# Mutating a helical minibinder against a MarR family regulator

The surface covered by the binder took in helices and loops from the middle of the target chain, along with a helical stretch near its C-terminus. It was largely polar, with acidic and basic side chains and a few hydrophobic ones. The target was a MarR family winged helix-turn-helix transcriptional regulator from Paracoccaceae, possibly one domain of the full protein. No binder here was made or assayed; all structures and binding effects were computed.

Target sequence: MTQKSDLLYDLILLARPIHQQVEAAIAAMLSETTVTVRMRAVLEQLENLETATVPQVAKQLGIQRQYVQVMMNEVEAAGLVKKQVNPAHKRSVLFELSSAGKNVITQIRKAEMAVVESISQELTFDSVNKAHQVAEHVLEGFRNLNESLKA

Starting binder sequence: DKLEKIFEKIYTVRRALKKLEMLKFMLETTLDELEDENEETGGKDEEIIEKIEKVEKKIEKIIKIIKKLRKKKRKLNKEYDKVAEEEKEEKEEQ

Backbone model:
């Protein structure tokens, strides 16, 4: 065990509390809207994937398909997504963001970026760039391990 | 200026890798679904078998591209670090 390995492990452990605090902030920003944190999570996945099925969103979020189906029904009822025929697989439905869904995500992202910009004021470009490089290296290392475990 | 140009190349590669990892994830999920469907039909539906083979070939190509881009990113990161150290040394000599 090296001091460098201990510091890297401590960095990896920050991932969960960082995510939890970001979700708490989003929940507060959404408190006076009809959009819940879970609805936003589904909309965000559709923005990232452009089109997706319920199983794809469920796997990305790490939750059961039944929960995603309920959330998808809710965002569809709110007019935030639309269905389309899946040409690659007729038995599955592709979802994508509607114009209203894109507007919701854009407004949330603007609020998030204002907070990120504020936090960044005391950070140097080089420190942020190095932190990003380290995080990428860690992510790639675990992805490679996970790929080898599937073999 | 020099560091900025190198970083823009790194940023471009980062974005490409993010998109490719996402595409690989979607194809792997699609492959899992097709393999389940193939098992349910007893492996006799040629249309499903062809889709599986097509998806597998796409995944293989993407893996090769990801590997090449990771190598390019590593080289660019080293170049960035080298230039950054040179600029630090110049400031300390003043």
């Amino acid at each position: 065990m090296t001091q460098k390995s201990d510091l890297l492990y401590d960095l990896i452990l920050l991932a969960r509390p960082i995510h939890q605090q970001v979700e708490a902030a989003i929940a507060a920003m959404l408190s006076e809207t009809t959009v819940t944190v879970r609805m936003r999570a589904v909309l965000e996945q559709l923005e990232n994937l452009e089109t997706a099925t319920v199983p794809q969103v469920a796997k990305q979020l790490g939750i059961q398909r039944q929960y995603v189906q309920v959330m998808m029904n809710e965002v569809e009822a709110a007019g935030l997504v639309k269905k389309q025929v899946n040409p690659a697989h007729k038995r599955s439905v592709l979802f994508e963001l509607s114009s209203a869904g894109k507007n919701v995500i854009t407004q949330i992202r603007k609020a998030e970026m204002a907070v990120v910009e504020s936090i960044s004021q005391e950070l140097t470009f080089d420190s942020v760039n190095k932190a990003h490089q380290v995080a990428e290296h860690v992510l790639e290392g675990f992805r490679n391990l996970n790929e080898s475990l599937k073999a | 200026d020099k560091l900025e140009k190198i970083f823009e190349k790194i940023y471009t590669v980062r974005r490409a890798l993010k998109k490719l990892e996402m595409l690989k994830f979607m194809l792997e999920t699609t492959l899992d679904e097709l393999e389940d469907e193939n098992e349910e039909t007893g492996g006799k539906d040629e249309e499903i078998i062809e889709k599986i083979e097509k998806v597998e070939k796409k995944i293989e190509k993407i893996i090769k591209i990801i590997k090449k881009l990771r190598k390019k990113k590593r080289k660019l990161n080293k170049e960035y670090d080298k230039v950054a150290e040179e600029e630090k040394e110049e400031k300390e000599e003043q």

The starting binder, a 94-residue helical minibinder, could not be placed reliably on the target. Each variant was built from and compared with the parent, meaning the best design up to that point.

## M22N

The binder was altered by M22N, and its predicted grip on the target tightened. With asparagine at this helix 1 position, the model found a defined binding mode. N22 hydrogen-bonded to the target's N48, including its backbone, and rested against the target's L49. An amide can donate and accept hydrogen bonds where methionine offers mostly hydrophobic bulk, which probably helped fix the helix in place. This variant became the parent.

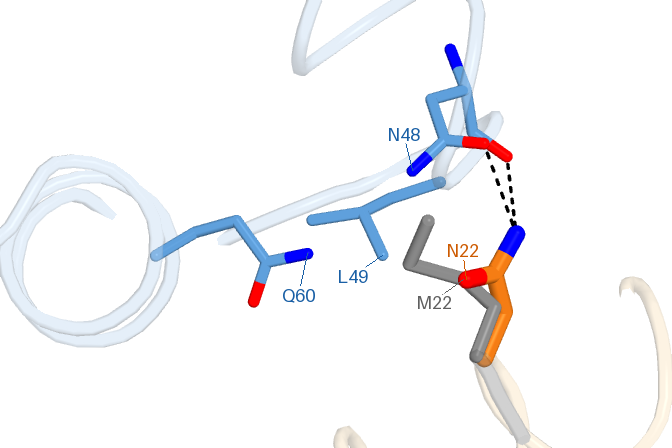
M22N beside the target's N48, L49 and Q60, with the old side chain gray, the new one orange and target residues blue. Dashes in these pictures mark polar contacts in a single prediction; the discussion ignores those that don't recur across predictions.

## F7S

For the F7S variant, predicted affinity fell relative to the parent. F7, early in helix 1, had lain against the target's F125 and N129, and with serine the binder no longer docked convincingly. Serine was presumably too small and polar to replace a ring packed against another aromatic residue. F7 was kept.

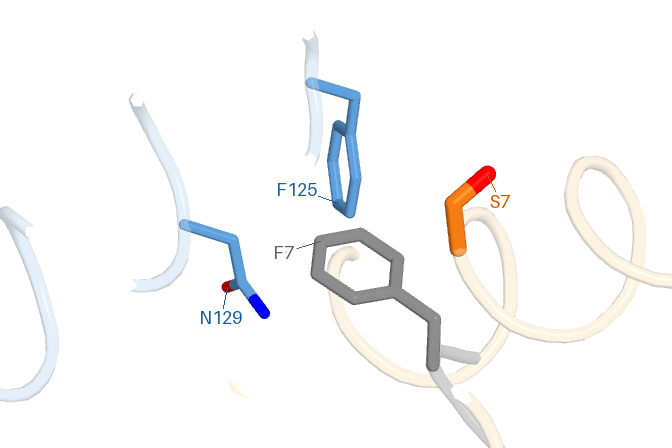
F7S with the target's F125 and N129.

## E37Q and N77S

The E37Q/N77S variant was expected to bind more weakly than the parent. E37 in helix 1 had only grazed the target's H89, while N77 in helix 2 had leaned on the target's Q133. The variant's placement was uncertain. Either the lost charge or the shorter side chain could have been responsible, and both mutations were dropped.

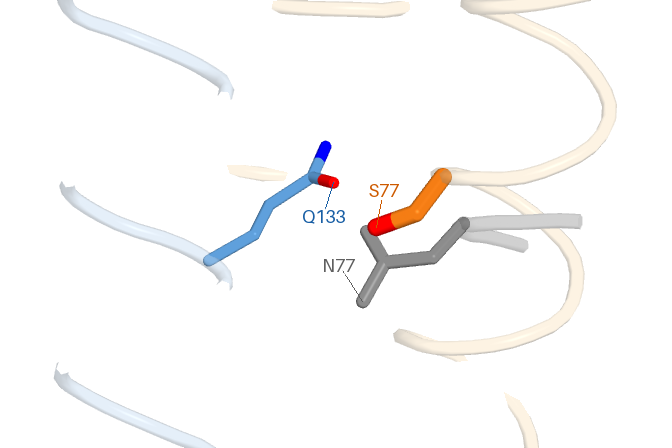
N77S near the target's Q133.

## R14V, K18F and E33P

Following R14V, K18F and E33P, all in helix 1, the binder was predicted to bind far more weakly. R14 had packed against the target's H132 and formed a salt bridge with its E136. K18 had merely brushed the target's N48, and E33 its T53, P55 and H89. No dependable binding mode remained. Valine cannot form a salt bridge and proline tends to break helices, but the causes could not be separated. The parent stood.

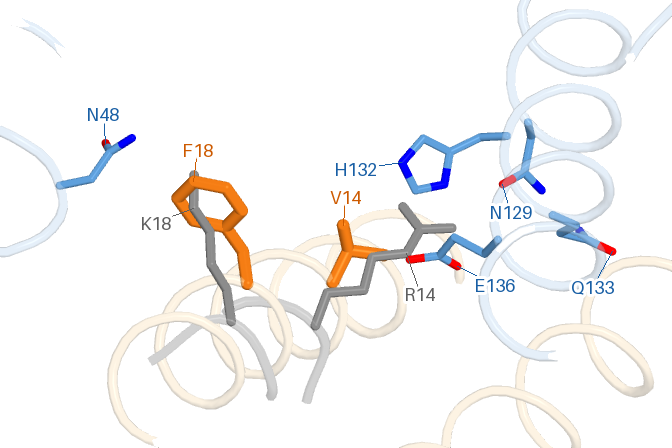
R14V and K18F with the target's N48, N129, H132, Q133 and E136.

## M26Q, E37D and K73R

The combination of M26Q, E37D and K73R registered as a predicted affinity gain. In helix 1, Q26 kept methionine's packing against the target's L49 and Q56. It added hydrogen bonds to the target backbone at L49 and T51, and its own backbone bonded to Q56. D37 engaged a target loop that glutamate had hardly reached, hydrogen-bonding to H89 and forming a salt bridge with R91.

In helix 2, R73 retained lysine's salt bridges to the target's E136 and E140 and also lay against E136. Elsewhere, the binder's E33 gained hydrogen bonds to the target's H89 and S92, while its R14 lost packing on E136. Better polar pairing plausibly explained the gain, though no single mutation could be credited. All three were carried forward.

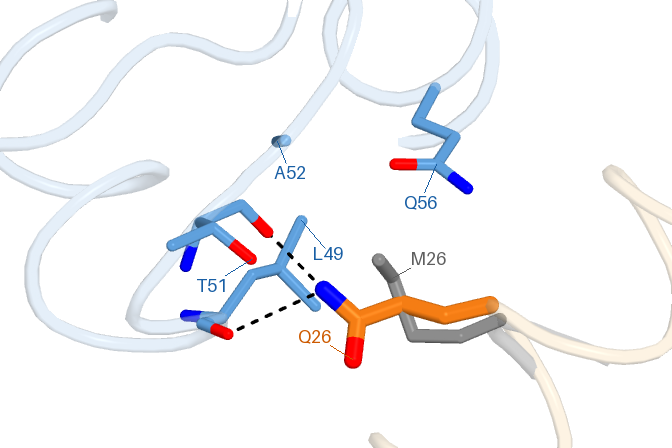
M26Q with the target's L49, T51, A52 and Q56.

## D37V, E47Q and Y80R

With D37V, E47Q and Y80R, the binder was modelled as holding the target more loosely. Valine gave up D37's contacts with the target's H89 and R91. In helix 2, position 47 made no lasting contact either way, and R80 packed against the target's F125, which tyrosine had only skimmed. The binder also lost hydrogen bonds from Q26 and T29 to the target's Q56, and from E33 to its S92. These polar losses seemed to outweigh the new packing, and the variant was set aside.

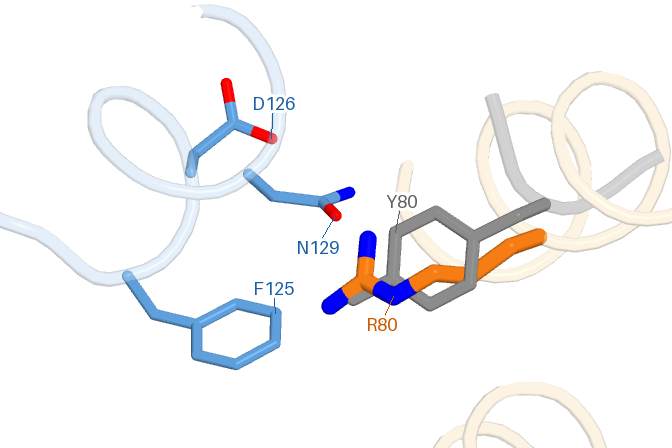
Y80R with the target's F125, D126 and N129.

## R14G and L34Q

Helix 1 was altered by R14G and L34Q, and the predicted grip loosened sharply. R14 had hydrogen-bonded to the target's N129, lain against its H132 and paired with its E136, while L34 had rested on the target's H89. The model could no longer settle on a placement. Glycine removes the side chain and also destabilizes helices, although replacing the leucine may have contributed too. Neither mutation was kept.

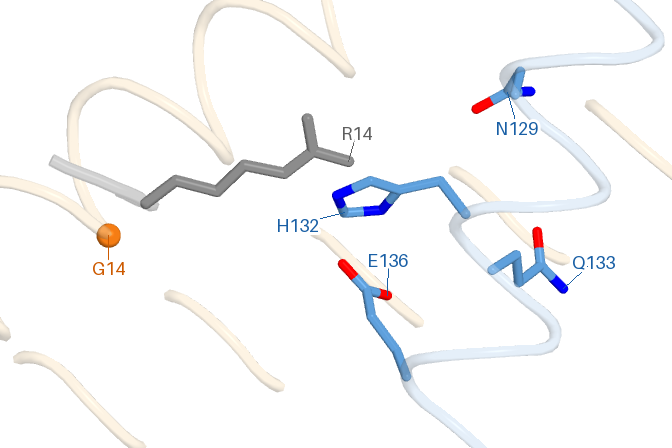
R14G with the target's N129, H132, Q133 and E136.

## D37Y, E40K and R73Y

For the D37Y/E40K/R73Y variant, computed affinity fell steeply. The binder's D37 and E40 had both formed salt bridges with the target's R91, and its R73 with the target's E136 and E140. Each mutation removed or reversed a complementary charge, which probably explained why no reliable docked structure emerged. The parent was unchanged.

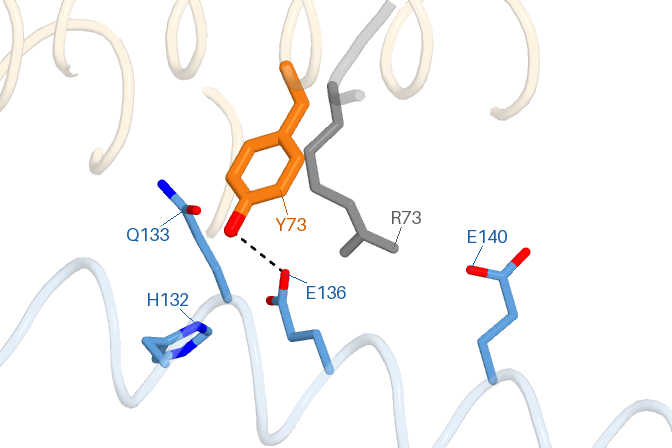
R73Y with the target's H132, Q133, E136 and E140.

## L23R and F25M

The L23R/F25M variant was expected to bind more strongly than the parent. In helix 1, position 23 stayed clear of the target, and M25 touched the same target residues as phenylalanine had: L49, Q56, K59 and Q60. The binder's T29 gained packing on the target's P55, and its N77 a hydrogen bond to Q133. However, N22 and Q26 each lost a hydrogen bond to the target backbone, and T29 lost its bond to Q56. The contacts did not clearly explain the gain. Both mutations entered the parent.

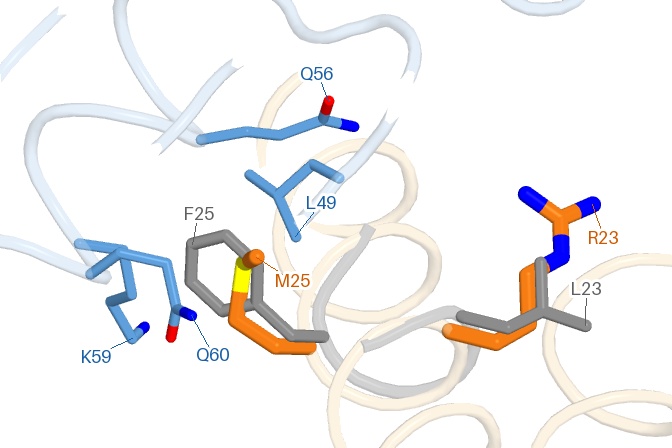
F25M and L23R with the target's L49, Q56, K59 and Q60.

## E21Y

Following E21Y, the binder was predicted to bind about as strongly as before. E21 in helix 1 had both packed and formed a salt bridge with the target's R143; tyrosine kept only the packing. An aromatic ring can sit favorably against arginine, which may have offset the lost charge pair. The parent was retained.

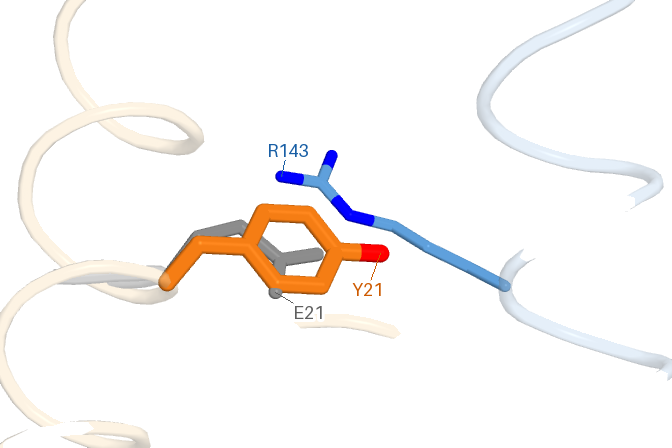
E21Y beside the target's R143.

## E21Y and E33D

Combining E21Y with E33D registered as little or no change in predicted affinity. Y21 again lay against the target's R143 without a salt bridge, and D33 rested on the target's H89 as glutamate had. Position 33 apparently tolerated a shorter acid. The variant was not adopted.

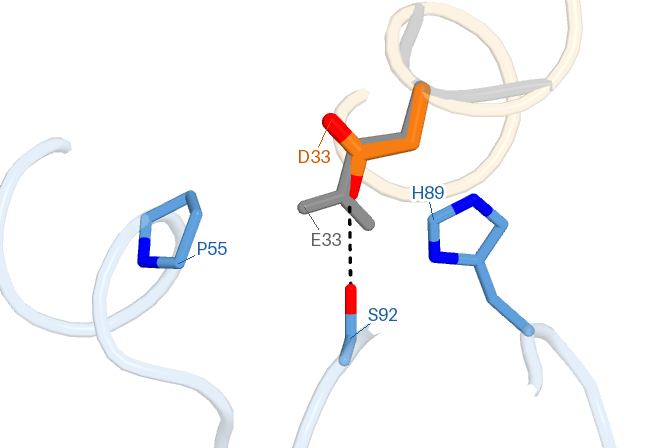
E33D with the target's P55, H89 and S92.

## E33D, E39A and K54I

With E33D, E39A and K54I, the binder was modelled as holding the target much as the parent did. D33 stayed against the target's H89 and this time formed a salt bridge with its R65, with no evident net benefit. Binder positions 39 in helix 1 and 54 in helix 2 had no persistent target contact before or after. The parent stayed.

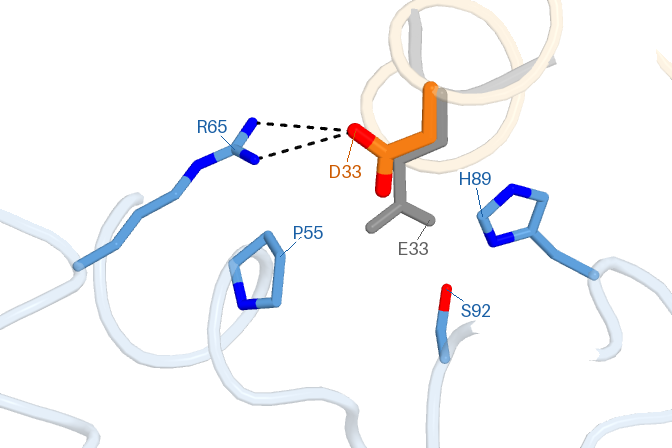
E33D with the target's P55, R65, H89 and S92.

## E33R and R73D

The binder was altered by E33R and R73D, and its predicted grip loosened greatly. R33 lost glutamate's packing on the target's H89 and brought a positive charge close to the target's R65. D73 lost arginine's salt bridges to the target's E136 and E140, and the binder's neighboring R74 lost its own to E140. Both reversals likely worked against the local charge, and both were discarded.

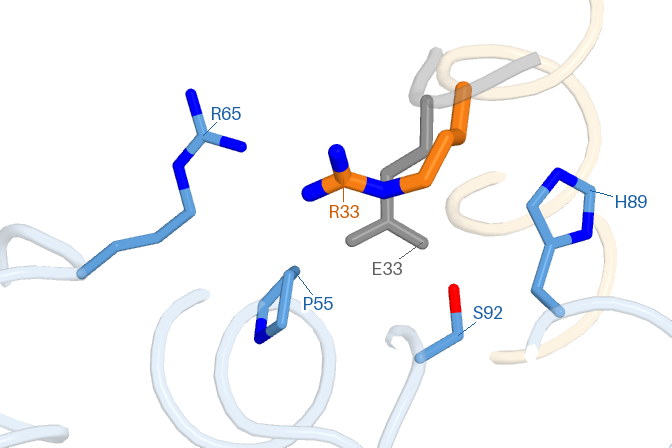
E33R with the target's P55, R65, H89 and S92.

## R14M, E28L and R73E

For the R14M/E28L/R73E variant, predicted affinity fell. M14 still lay against the target's H132 but lost arginine's contacts with the target's N129 and E136. E73 set an acid beside that same E136, in place of arginine's salt bridges. L28 in helix 1 removed a like-charge approach to the target's E147.

The binder's Y80 gained packing on the target's F125, while its E21 lost packing on R143 and its R74 the bridge to E140. Any relief at position 28 appeared too small to offset losing both arginines. The parent stood.

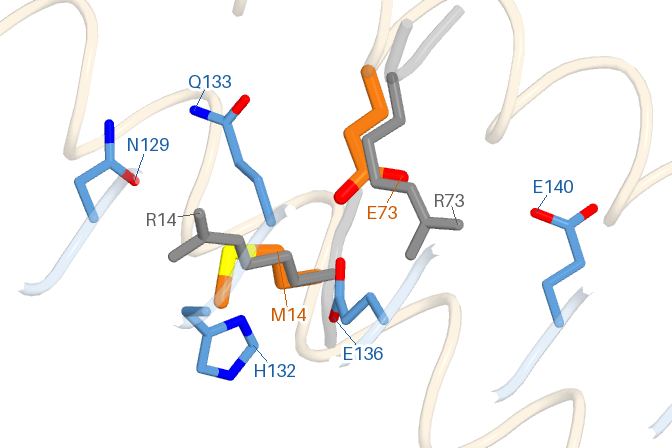
R14M and R73E with the target's N129, H132, Q133, E136 and E140.

## E33I and R73H

The E33I/R73H variant was expected to bind more weakly than the parent. I33 kept the packing on the target's H89 and extended it to P55. H73, shorter than arginine and mostly uncharged, scarcely reached the target's E136. Again the binder's R74 lost its bridge to the target's E140, and its E21 the packing on R143. The missing salt bridges were the likelier cause, though isoleucine was not tried alone. Neither mutation was kept.

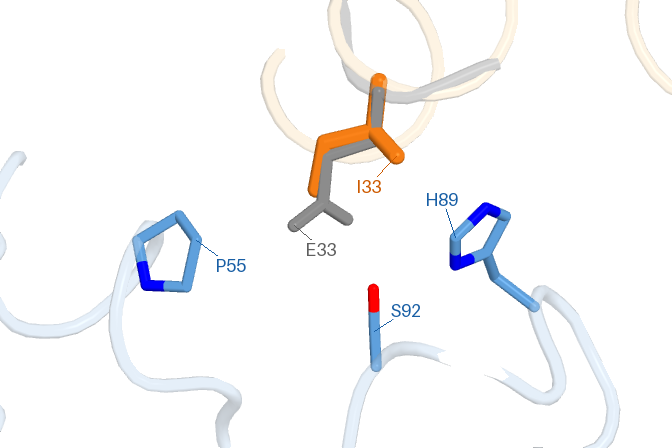
E33I with the target's P55, H89 and S92.

## E21Y, T29V and D81N

Following E21Y, T29V and D81N, the binder was predicted to bind more strongly. Y21 packed against the target's R143 as in earlier variants. V29 in helix 1 kept threonine's contacts with the target's P55 and Q56 and added K59. In helix 2, N81 traded aspartate's salt bridge with the target's K130 for a hydrogen bond to its Q133, and the binder's N77 moved its hydrogen bond from Q133 to E136.

Since E21Y alone had been roughly neutral, the gain probably involved valine's nonpolar fit, the rearranged hydrogen bonds, or both. All three mutations were carried forward.

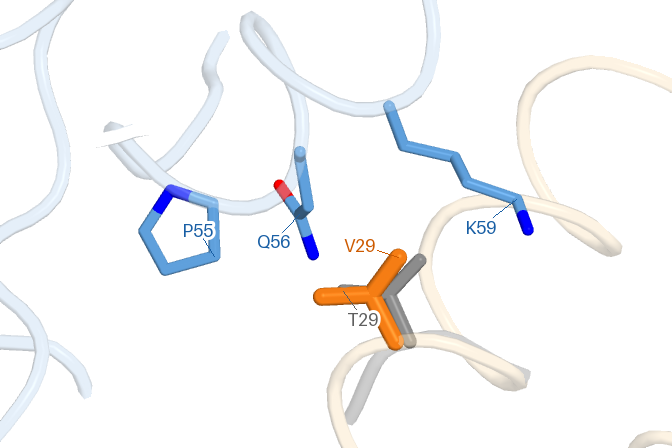
T29V with the target's P55, Q56 and K59.

## V29F

V29F registered as a predicted affinity loss. Phenylalanine touched the same target residues as valine, P55, Q56 and K59. However, the binder's Q26 lost its backbone hydrogen bond to Q56, and its L34 came off the target's H89. The larger ring may have nudged the helix away from these neighboring contacts. V29 was kept.

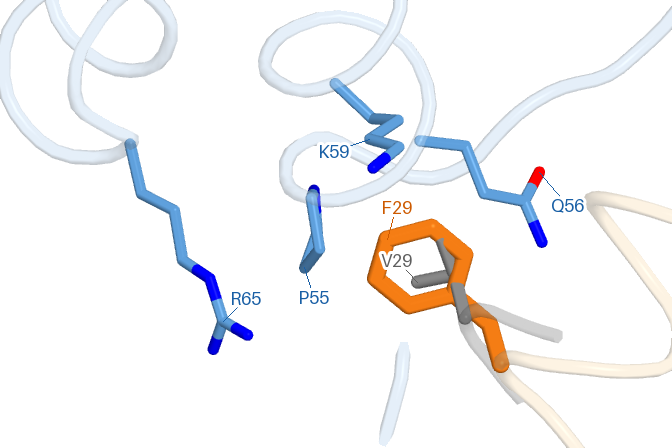
V29F with the target's P55, Q56, K59 and R65.

## The final design

The best design overall was the E21Y/T29V/D81N variant, which also carried M22N, L23R, F25M, M26Q, E37D and K73R. It had a confidently modelled interface and was predicted to bind far better than the starting binder.

Final binder sequence: DKLEKIFEKIYTVRRALKKLYNRKMQLEVTLDELEDDNEETGGKDEEIIEKIEKVEKKIEKIIKIIKKLRKKRRKLNKEYNKVAEEEKEEKEEQ

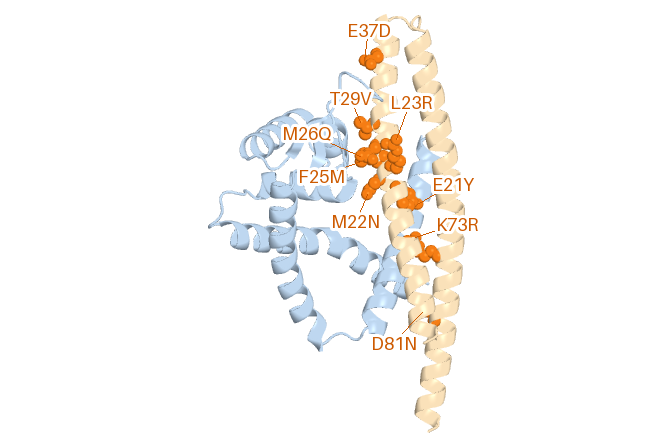
The final complex, with the target pale blue, the binder pale orange and side chains that differ from the start as orange spheres.

## What this target wanted from a binder

The predictions favored an aromatic residue at binder position 7, against the target's F125, and an amide at 22, hydrogen-bonding to its N48. Single mutations supported both. Around the target's L49, P55, Q56, K59 and Q60, the best design used methionine at 25, a hydrogen-bonding glutamine at 26 and a compact valine at 29. Glutamate and tyrosine served about equally at 21, against the target's R143.

The predictions also favored matched charges, though this evidence came from combined mutations. Arginines at binder positions 14 and 73 suited the target's acidic E136 and E140. Acids at 37 and 40 suited the target's R91, with an acid at 33 and leucine at 34 against its H89. Asparagines at 77 and 81 added hydrogen bonds to the target's E136 and Q133.

The changes to avoid, by these predictions, were a small polar residue at binder position 7 and a bulky ring at 29. Variants also fared worse when they lost the positive charge at 14 or 73, or the acid at 33 or 37.